Researcher: The target is PurS, a subunit of phosphoribosylformylglycinamidine synthase from Chloroflexota: MELNMQIKANIYISLKPSVSDPQGLTISQSLQQLGFNGINSVRAGKYIEVTIESPSMKYAEDEINQMCEKLLANPIIEHYKFDLIASD

The starting design is an antibody Fv, numbered sequentially along each chain: VH: EVQLQQSGPGLVKPSQTLSLTCAISGDSIRKYRTIWNWIRQSPSRGLEWLGRTILKDEWQNDYAVSVKSRITINPDTSKNQFSLQLNSVTPEDTAVYYCARIDGEIYNGQAVYSVDVWGQGTMVTVSS VL: QAVVTQPASVSGSPGQSITISCTGTSSDVGGYNSISWYQQHPGKAPKLIIYEVSKRASGISYRFSGSKSGNTASLTISGLQAEDEANYYCSSLGDTLSFGGGTKVTVL

Structure prediction before any mutation:
Amino acid sequence: MELNMQIKANIYISLKPSVSDPQGLTISQSLQQLGFNGINSVRAGKYIEVTIESPSMKYAEDEINQMCEKLLANPIIEHYKFDLIASD
Amino acid sequence: EVQLQQSGPGLVKPSQTLSLTCAISGDSIRKYRTIWNWIRQSPSRGLEWLGRTILKDEWQNDYAVSVKSRITINPDTSKNQFSLQLNSVTPEDTAVYYCARIDGEIYNGQAVYSVDVWGQGTMVTVSS
Amino acid sequence: QAVVTQPASVSGSPGQSITISCTGTSSDVGGYNSISWYQQHPGKAPKLIIYEVSKRASGISYRFSGSKSGNTASLTISGLQAEDEANYYCSSLGDTLSFGGGTKVTVL
Repeated sequence: MELNMQIKANIYISLKPSVSDPQGLTISQSLQQLGFNGINSVRAGKYIEVTIESPSMKYAEDEINQMCEKLLANPIIEHYKFDLIASD
Repeated sequence: EVQLQQSGPGLVKPSQTLSLTCAISGDSIRKYRTIWNWIRQSPSRGLEWLGRTILKDEWQNDYAVSVKSRITINPDTSKNQFSLQLNSVTPEDTAVYYCARIDGEIYNGQAVYSVDVWGQGTMVTVSS
Repeated sequence: QAVVTQPASVSGSPGQSITISCTGTSSDVGGYNSISWYQQHPGKAPKLIIYEVSKRASGISYRFSGSKSGNTASLTISGLQAEDEANYYCSSLGDTLSFGGGTKVTVL
């Protein structure tokens, strides 16, 4: 009998709308040079997958929130969101 | 991306059971804070929520009072599907039936809910 | 069924702004921030446009905005275009999911 379940977190991190995005700007300029003419803006972000073992989905949710707050996202300039999927 | 594909017969005789299935692609039925719903639409009643199933520690079902005595919603995790059974149908049950996902994403520490994905709809006619 | 009231129809000319109201009570629209708006073209399933009162769904134009005051939620469509002609529904998510009766938007 297992005490924990395995949980996958799909984590999406993006810059807040008011924050400048030099990578996005550079990508936008390069795409325009390649002939993509309808571009109004480009914003780049991160996608992170974390697999953890946890006694419950609620406990896992709290742990992933802490990972995002402490390391995975910069709360001054970024937003994060995630979903959790239990195995079994 | 995420799609809900409905299947089931479009014609059901009075007093019989209406059975519909909603297959999920691009998402998992076991996703936390995700609510799987059945909704129907008719000219006389508009959009009407019928019920839901949700996985917490175990599956929990809630049904609208109007159909509570006749409805069953069953998740099938092995097929990534969920179903609707509505017993003892009458012509008043004639409607377009939709399955729909309420997605509860955690956004900066808060759960945010929206009905973001709908199935294509199934016209069900109850007639002799 | 619907606990929530919407006007039956609203019309506007191209380029104008229109607002659709969704009025309930303190125990549904007034009491919850899980307020959503849906667009439905004939023969199609509803499509989410606004959730959490004012957040736009992915891919939805900035022309769509939402707000709430007391027991009334509002959807505003600015810069009205022909493709905006459709039925619009609001919903409130509490213990159950409640829908408004729908509003037909006509573009003159």

How does it sit on the target?

Modeller: It has no reliable placement, so its contacts cannot be assigned. All structures and binding changes here are computed predictions rather than observations.

Researcher: What does heavy R30Y+Y32L do in CDR-H1?

Modeller: The mutant is expected to bind about as well as the start. Trading a charge for a ring and a ring for leucine leaves the placement unresolved. The start remains the parent, the best design so far.

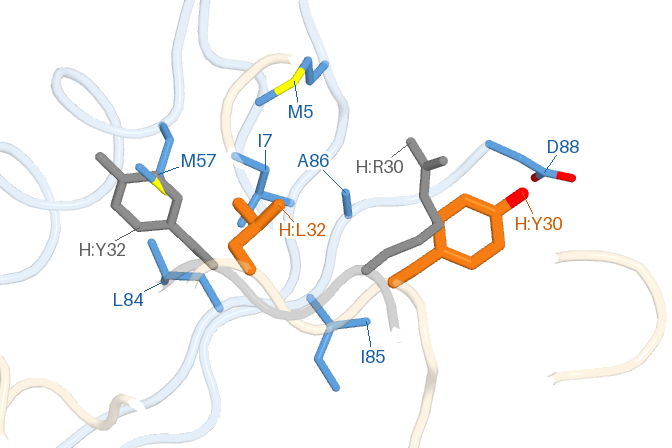
Heavy R30Y+Y32L with target Met57, Leu84 and Asp88, showing old side chains in gray, new ones in orange and target residues in blue. Each close-up shows one of several predicted models, with close polar atoms joined by dashes; the discussion ignores those that don't recur across predictions.

Researcher: And heavy G109R, adding a long, positive side chain to CDR-H3?

Modeller: Predicted binding is essentially unchanged. There is still no dependable pose to interpret, and glycine stays.

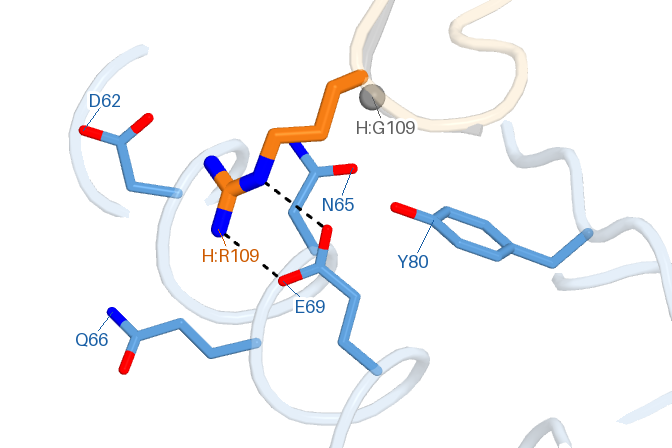
Heavy G109R with target Asn65, Glu69 and Tyr80.

Researcher: What about heavy Y32M+G109L, across both loops?

Modeller: This is expected to be a weaker binder. With neither parent nor mutant reliably placed, I cannot explain the loss or assign it to one substitution.

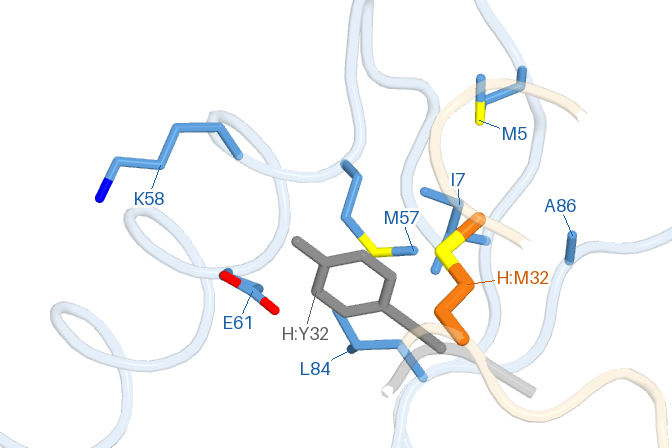
Heavy Y32M with target Met57, Glu61 and Leu84.

Researcher: Heavy I106V shortens a CDR-H3 side chain by one carbon. What follows?

Modeller: The expectation is a comparable binder, so the parent stays. Valine does have modelled contacts, lying against target Glu61 and Phe82 and hydrogen bonding backbone to backbone with Phe82, but they bring no clear advantage here.

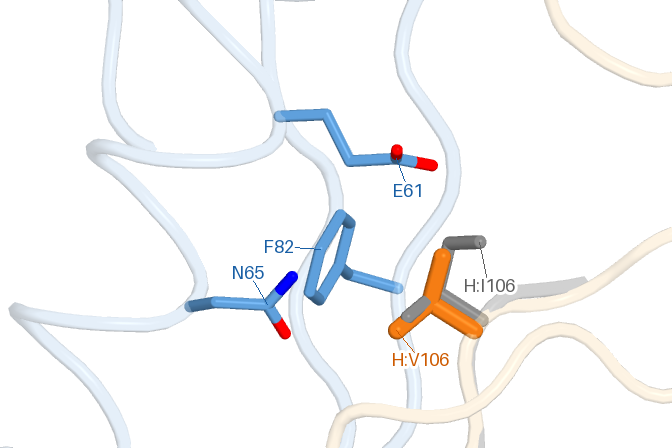
Heavy I106V with target Glu61, Asn65 and Phe82.

Researcher: How does heavy K31F+Y107W fare?

Modeller: A weaker binder is expected. The pair removes a CDR-H1 charge and adds aromatic bulk there and in CDR-H3, but without a trustworthy pose the cause is unclear.

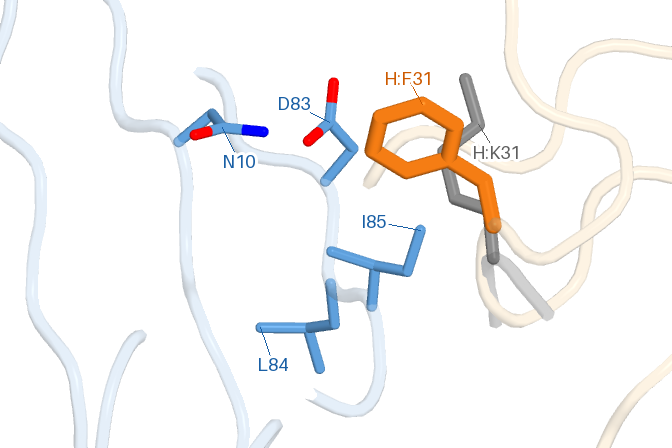
Heavy K31F with target Asp83, Leu84 and Ile85.

Researcher: And heavy E105W, exchanging an acid for an aromatic in CDR-H3?

Modeller: It is expected to be a stronger binder and becomes the parent. The tryptophan rests against Lys81 and Phe82 on a target strand. Its broad ring probably covers the nonpolar parts of these residues better than glutamate can, helping the antibody settle into a defined position.

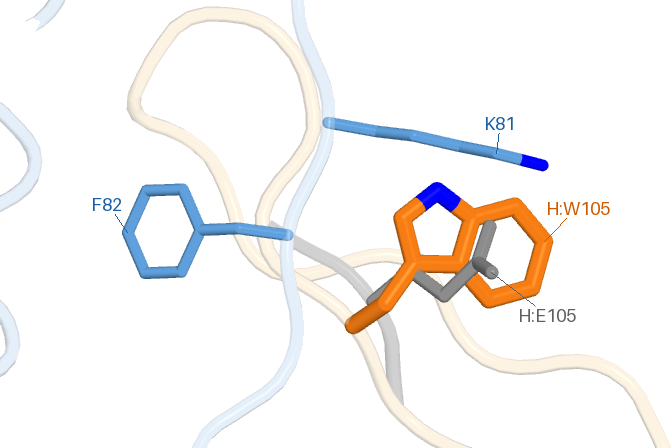
Heavy E105W with target Lys81 and Phe82.

Researcher: On that parent, what does heavy Y32I+N108G change?

Modeller: Heavy Tyr32 contacts target Met57, Glu61 and Leu84, pairing its backbone with that of Leu84. Heavy Asn108 touches target His79 and hydrogen bonds to the backbone of target Tyr80 through both main chain and side chain. The mutant is expected to bind more weakly, and its placement becomes uncertain. Either smaller side chain could be responsible.

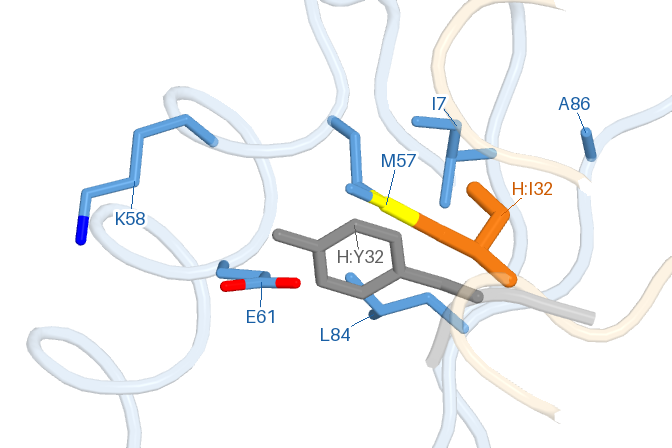
Heavy Y32I with target Met57, Glu61 and Leu84.

Researcher: What about a small polar residue, with heavy I106S?

Modeller: Heavy Ile106 sits against target Glu61 and Phe82, with backbone hydrogen bonding to Phe82. The mutant is expected to be neither stronger nor weaker and is not kept. Serine preserves the Phe82 contacts and hydrogen bonds to Glu61, which may offset the lost nonpolar surface.

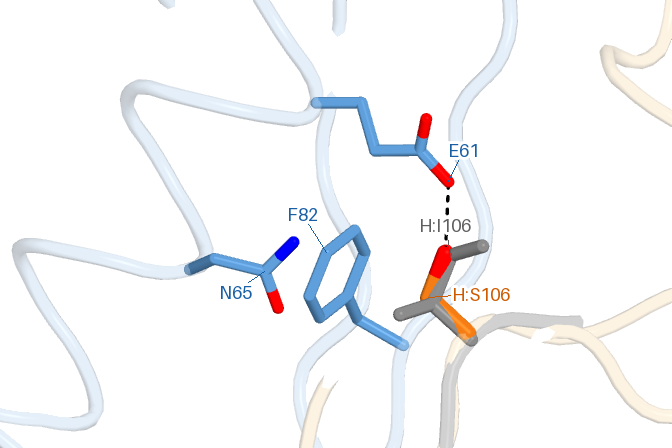
Heavy I106S with target Glu61, Asn65 and Phe82.

Researcher: What does heavy N108G do alone?

Modeller: It removes the side chain that meets target His79 and Tyr80, and a weaker binder is predicted, with no settled pose. Lost hydrogen bonding and a more flexible loop are plausible causes. This could account for the result of heavy Y32I+N108G, though it does not show that Y32I is harmless.

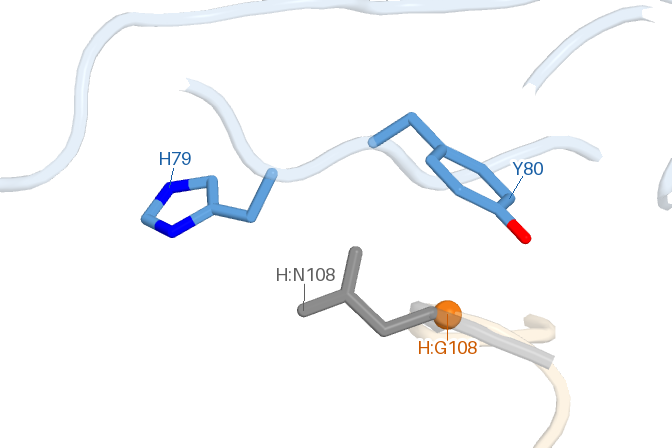
Heavy N108G with target His79 and Tyr80.

Researcher: And heavy R30L+Y107G?

Modeller: Heavy Arg30 forms a salt bridge with target Asp88, while heavy Tyr107 leans on target His79. This mutant is expected to be a weaker binder and cannot be placed reliably. Losing the charge pair, the ring contact or both may be the reason.

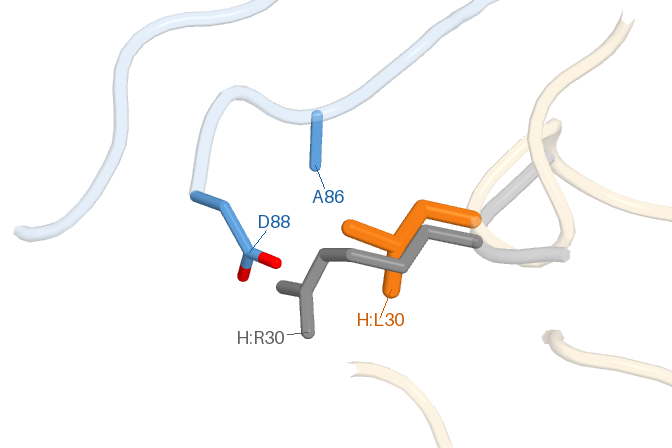
Heavy R30L with target Ala86 and Asp88.

Researcher: What happens with heavy K31I?

Modeller: Heavy Lys31 lies along target Asp83 and Ile85, forming a salt bridge with Asp83. Binding is expected to weaken, and the pose becomes indefinite. Lysine probably suits this spot because it offers both a hydrocarbon stem and a positive tip, whereas isoleucine has nothing to pair with the acid.

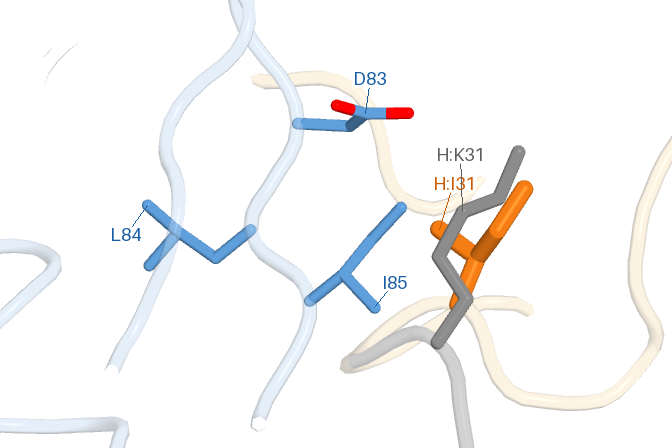
Heavy K31I with target Asp83, Leu84 and Ile85.

Researcher: How about heavy I106S+G109S?

Modeller: Heavy Ile106 contacts target Glu61 and Phe82, and the backbone of heavy Gly109 hydrogen bonds to target Tyr80. The prediction is a weaker binder, with no clear placement. Since I106S alone is tolerated, suspicion falls on G109S or on the combination.

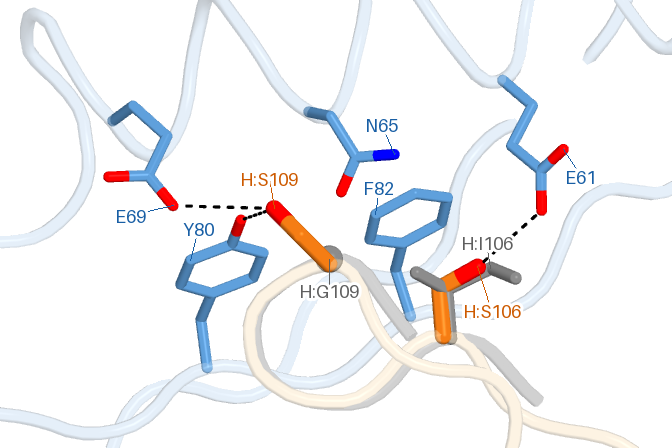
Heavy I106S+G109S with target Glu61, Tyr80 and Phe82.

Researcher: And heavy G109S by itself?

Modeller: Replacing only that glycine beside target Tyr80 is also expected to give a weaker binder, again without a dependable pose. In this parent, the loop may need a backbone shape or close approach that a side chain hinders.

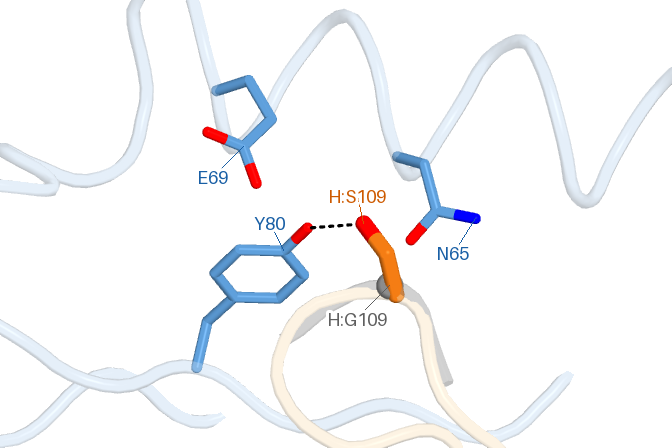
Heavy G109S with target Asn65, Glu69 and Tyr80.

Researcher: What does heavy I106V do now that the parent carries heavy Trp105?

Modeller: It trims the isoleucine lying against target Glu61 and Phe82. The mutant is expected to be a much stronger binder and becomes the parent. Valine keeps the same packing partners and backbone bonding, so the contacts do not explain the gain. Because the same substitution makes little difference in the starting design, its benefit seems to depend on the neighbouring tryptophan. Valine may fit that loop more easily than isoleucine while retaining nonpolar surface that serine lacks.

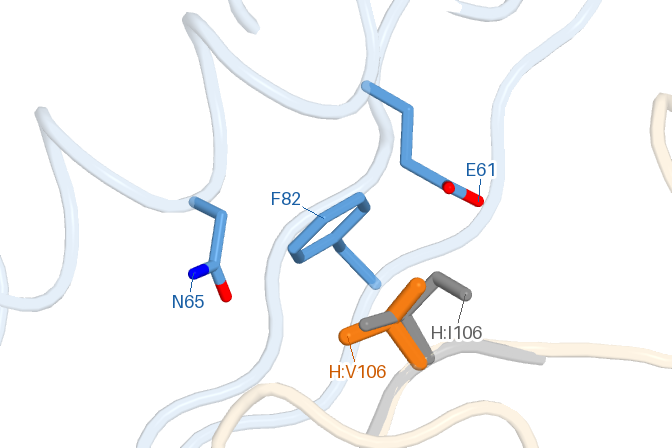
Heavy I106V with target Glu61, Asn65 and Phe82.

Researcher: Heavy D103R reverses a charge in CDR-H3. What is the effect?

Modeller: Heavy Asp103 has no persistent contact with the target. A binder of similar strength is expected, so the parent stays. Arginine forms a salt bridge with target Asp83, and heavy Trp105 gains packing against target Tyr12, Phe82 and Asp83. However, heavy Lys31 loses its packing against target Asp83 and Ile85, and heavy Tyr32 loses its backbone bonding to target Leu84. The gains and losses may cancel.

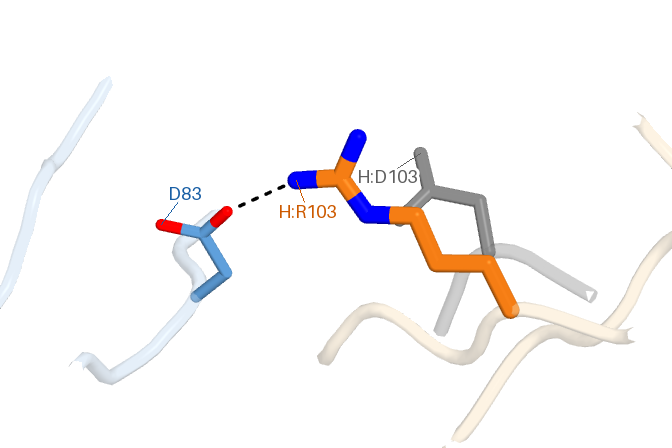
Heavy D103R with target Asp83.

Researcher: What about heavy I35G+N108D?

Modeller: Heavy Ile35, in CDR-H1, makes no lasting target contact. Heavy Asn108 in this parent touches target His79 and hydrogen bonds to both His79 and the Tyr80 backbone. A far stronger binder is expected, and both substitutions pass into the parent.

Aspartate keeps the asparagine's contacts, and heavy Gly35 has no regular partner either. Elsewhere, heavy Ser28 now meets target Ile85, and heavy Arg30 gains packing and backbone hydrogen bonding with target Ala86. Glycine may let CDR-H1 settle closer, and aspartate's charge may suit the histidine, but neither substitution can be credited separately.

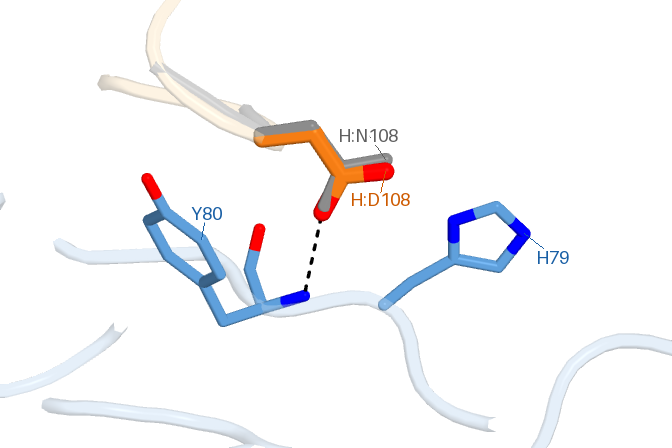
Heavy N108D with target His79 and Tyr80.

Researcher: And heavy R33K+Y107F?

Modeller: Heavy Arg33 rests against target Glu61 and forms a salt bridge with it, while heavy Tyr107 touches and hydrogen bonds to target His79. The mutant is expected to bind about as well as the parent, which is retained. Lysine keeps the salt bridge without the packing, and phenylalanine keeps the packing without the hydrogen bond. This suggests that the charge and the ring are the features that matter.

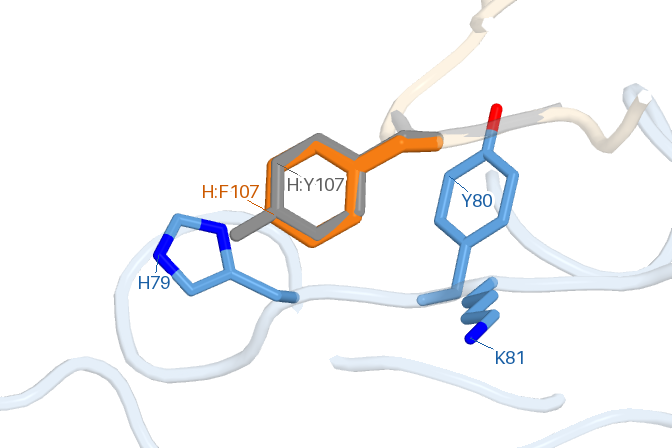
Heavy Y107F with target His79, Tyr80 and Lys81.

Researcher: Which design comes out best overall?

Modeller: The one carrying heavy I35G+E105W+I106V+N108D, with the light chain unchanged. It has a confidently modelled interface and is expected to be a much stronger binder than the start. Its sequence is: VH: EVQLQQSGPGLVKPSQTLSLTCAISGDSIRKYRTGWNWIRQSPSRGLEWLGRTILKDEWQNDYAVSVKSRITINPDTSKNQFSLQLNSVTPEDTAVYYCARIDGWVYDGQAVYSVDVWGQGTMVTVSS VL: QAVVTQPASVSGSPGQSITISCTGTSSDVGGYNSISWYQQHPGKAPKLIIYEVSKRASGISYRFSGSKSGNTASLTISGLQAEDEANYYCSSLGDTLSFGGGTKVTVL

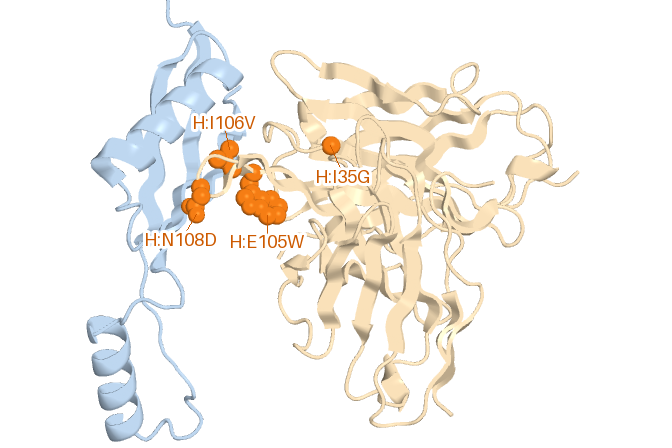
The whole final complex, with the target pale blue, the binder pale orange and side chains that differ from the start as orange spheres.

Researcher: What does this target want from a binder?

Modeller: The predictions favor heavy-chain loops that follow the target from His79 to Asp88, hydrogen bonding to its backbone at Tyr80, Phe82, Leu84 and Ala86. In CDR-H3, they favor a large aromatic at heavy 105 against target Lys81, together with a compact valine at heavy 106 against target Glu61 and Phe82. A ring at heavy 107 and a hydrogen-bonding side chain at heavy 108 meet target His79, the best design combining heavy Asp108 with heavy Gly35. Heavy 109 is best left as glycine.

In CDR-H1, the favored design has positive side chains at heavy 30, 31 and 33, facing target Asp88, Asp83 and Glu61 respectively. Heavy Tyr32 spans the target's helix and strand at Met57 and Leu84, and heavy Asp57 in CDR-H2 bonds to the backbone of target Met57.

The predictions argue against a nonpolar replacement for heavy Lys31, glycine at heavy 108 and serine at heavy 109. Caution about stripping heavy Arg30, Tyr32 or Tyr107 of charge or ring rests only on paired substitutions. A new salt bridge may bring no net benefit when other contacts are lost, and a substitution that looks neutral in one parent can be worth revisiting once its neighbour changes.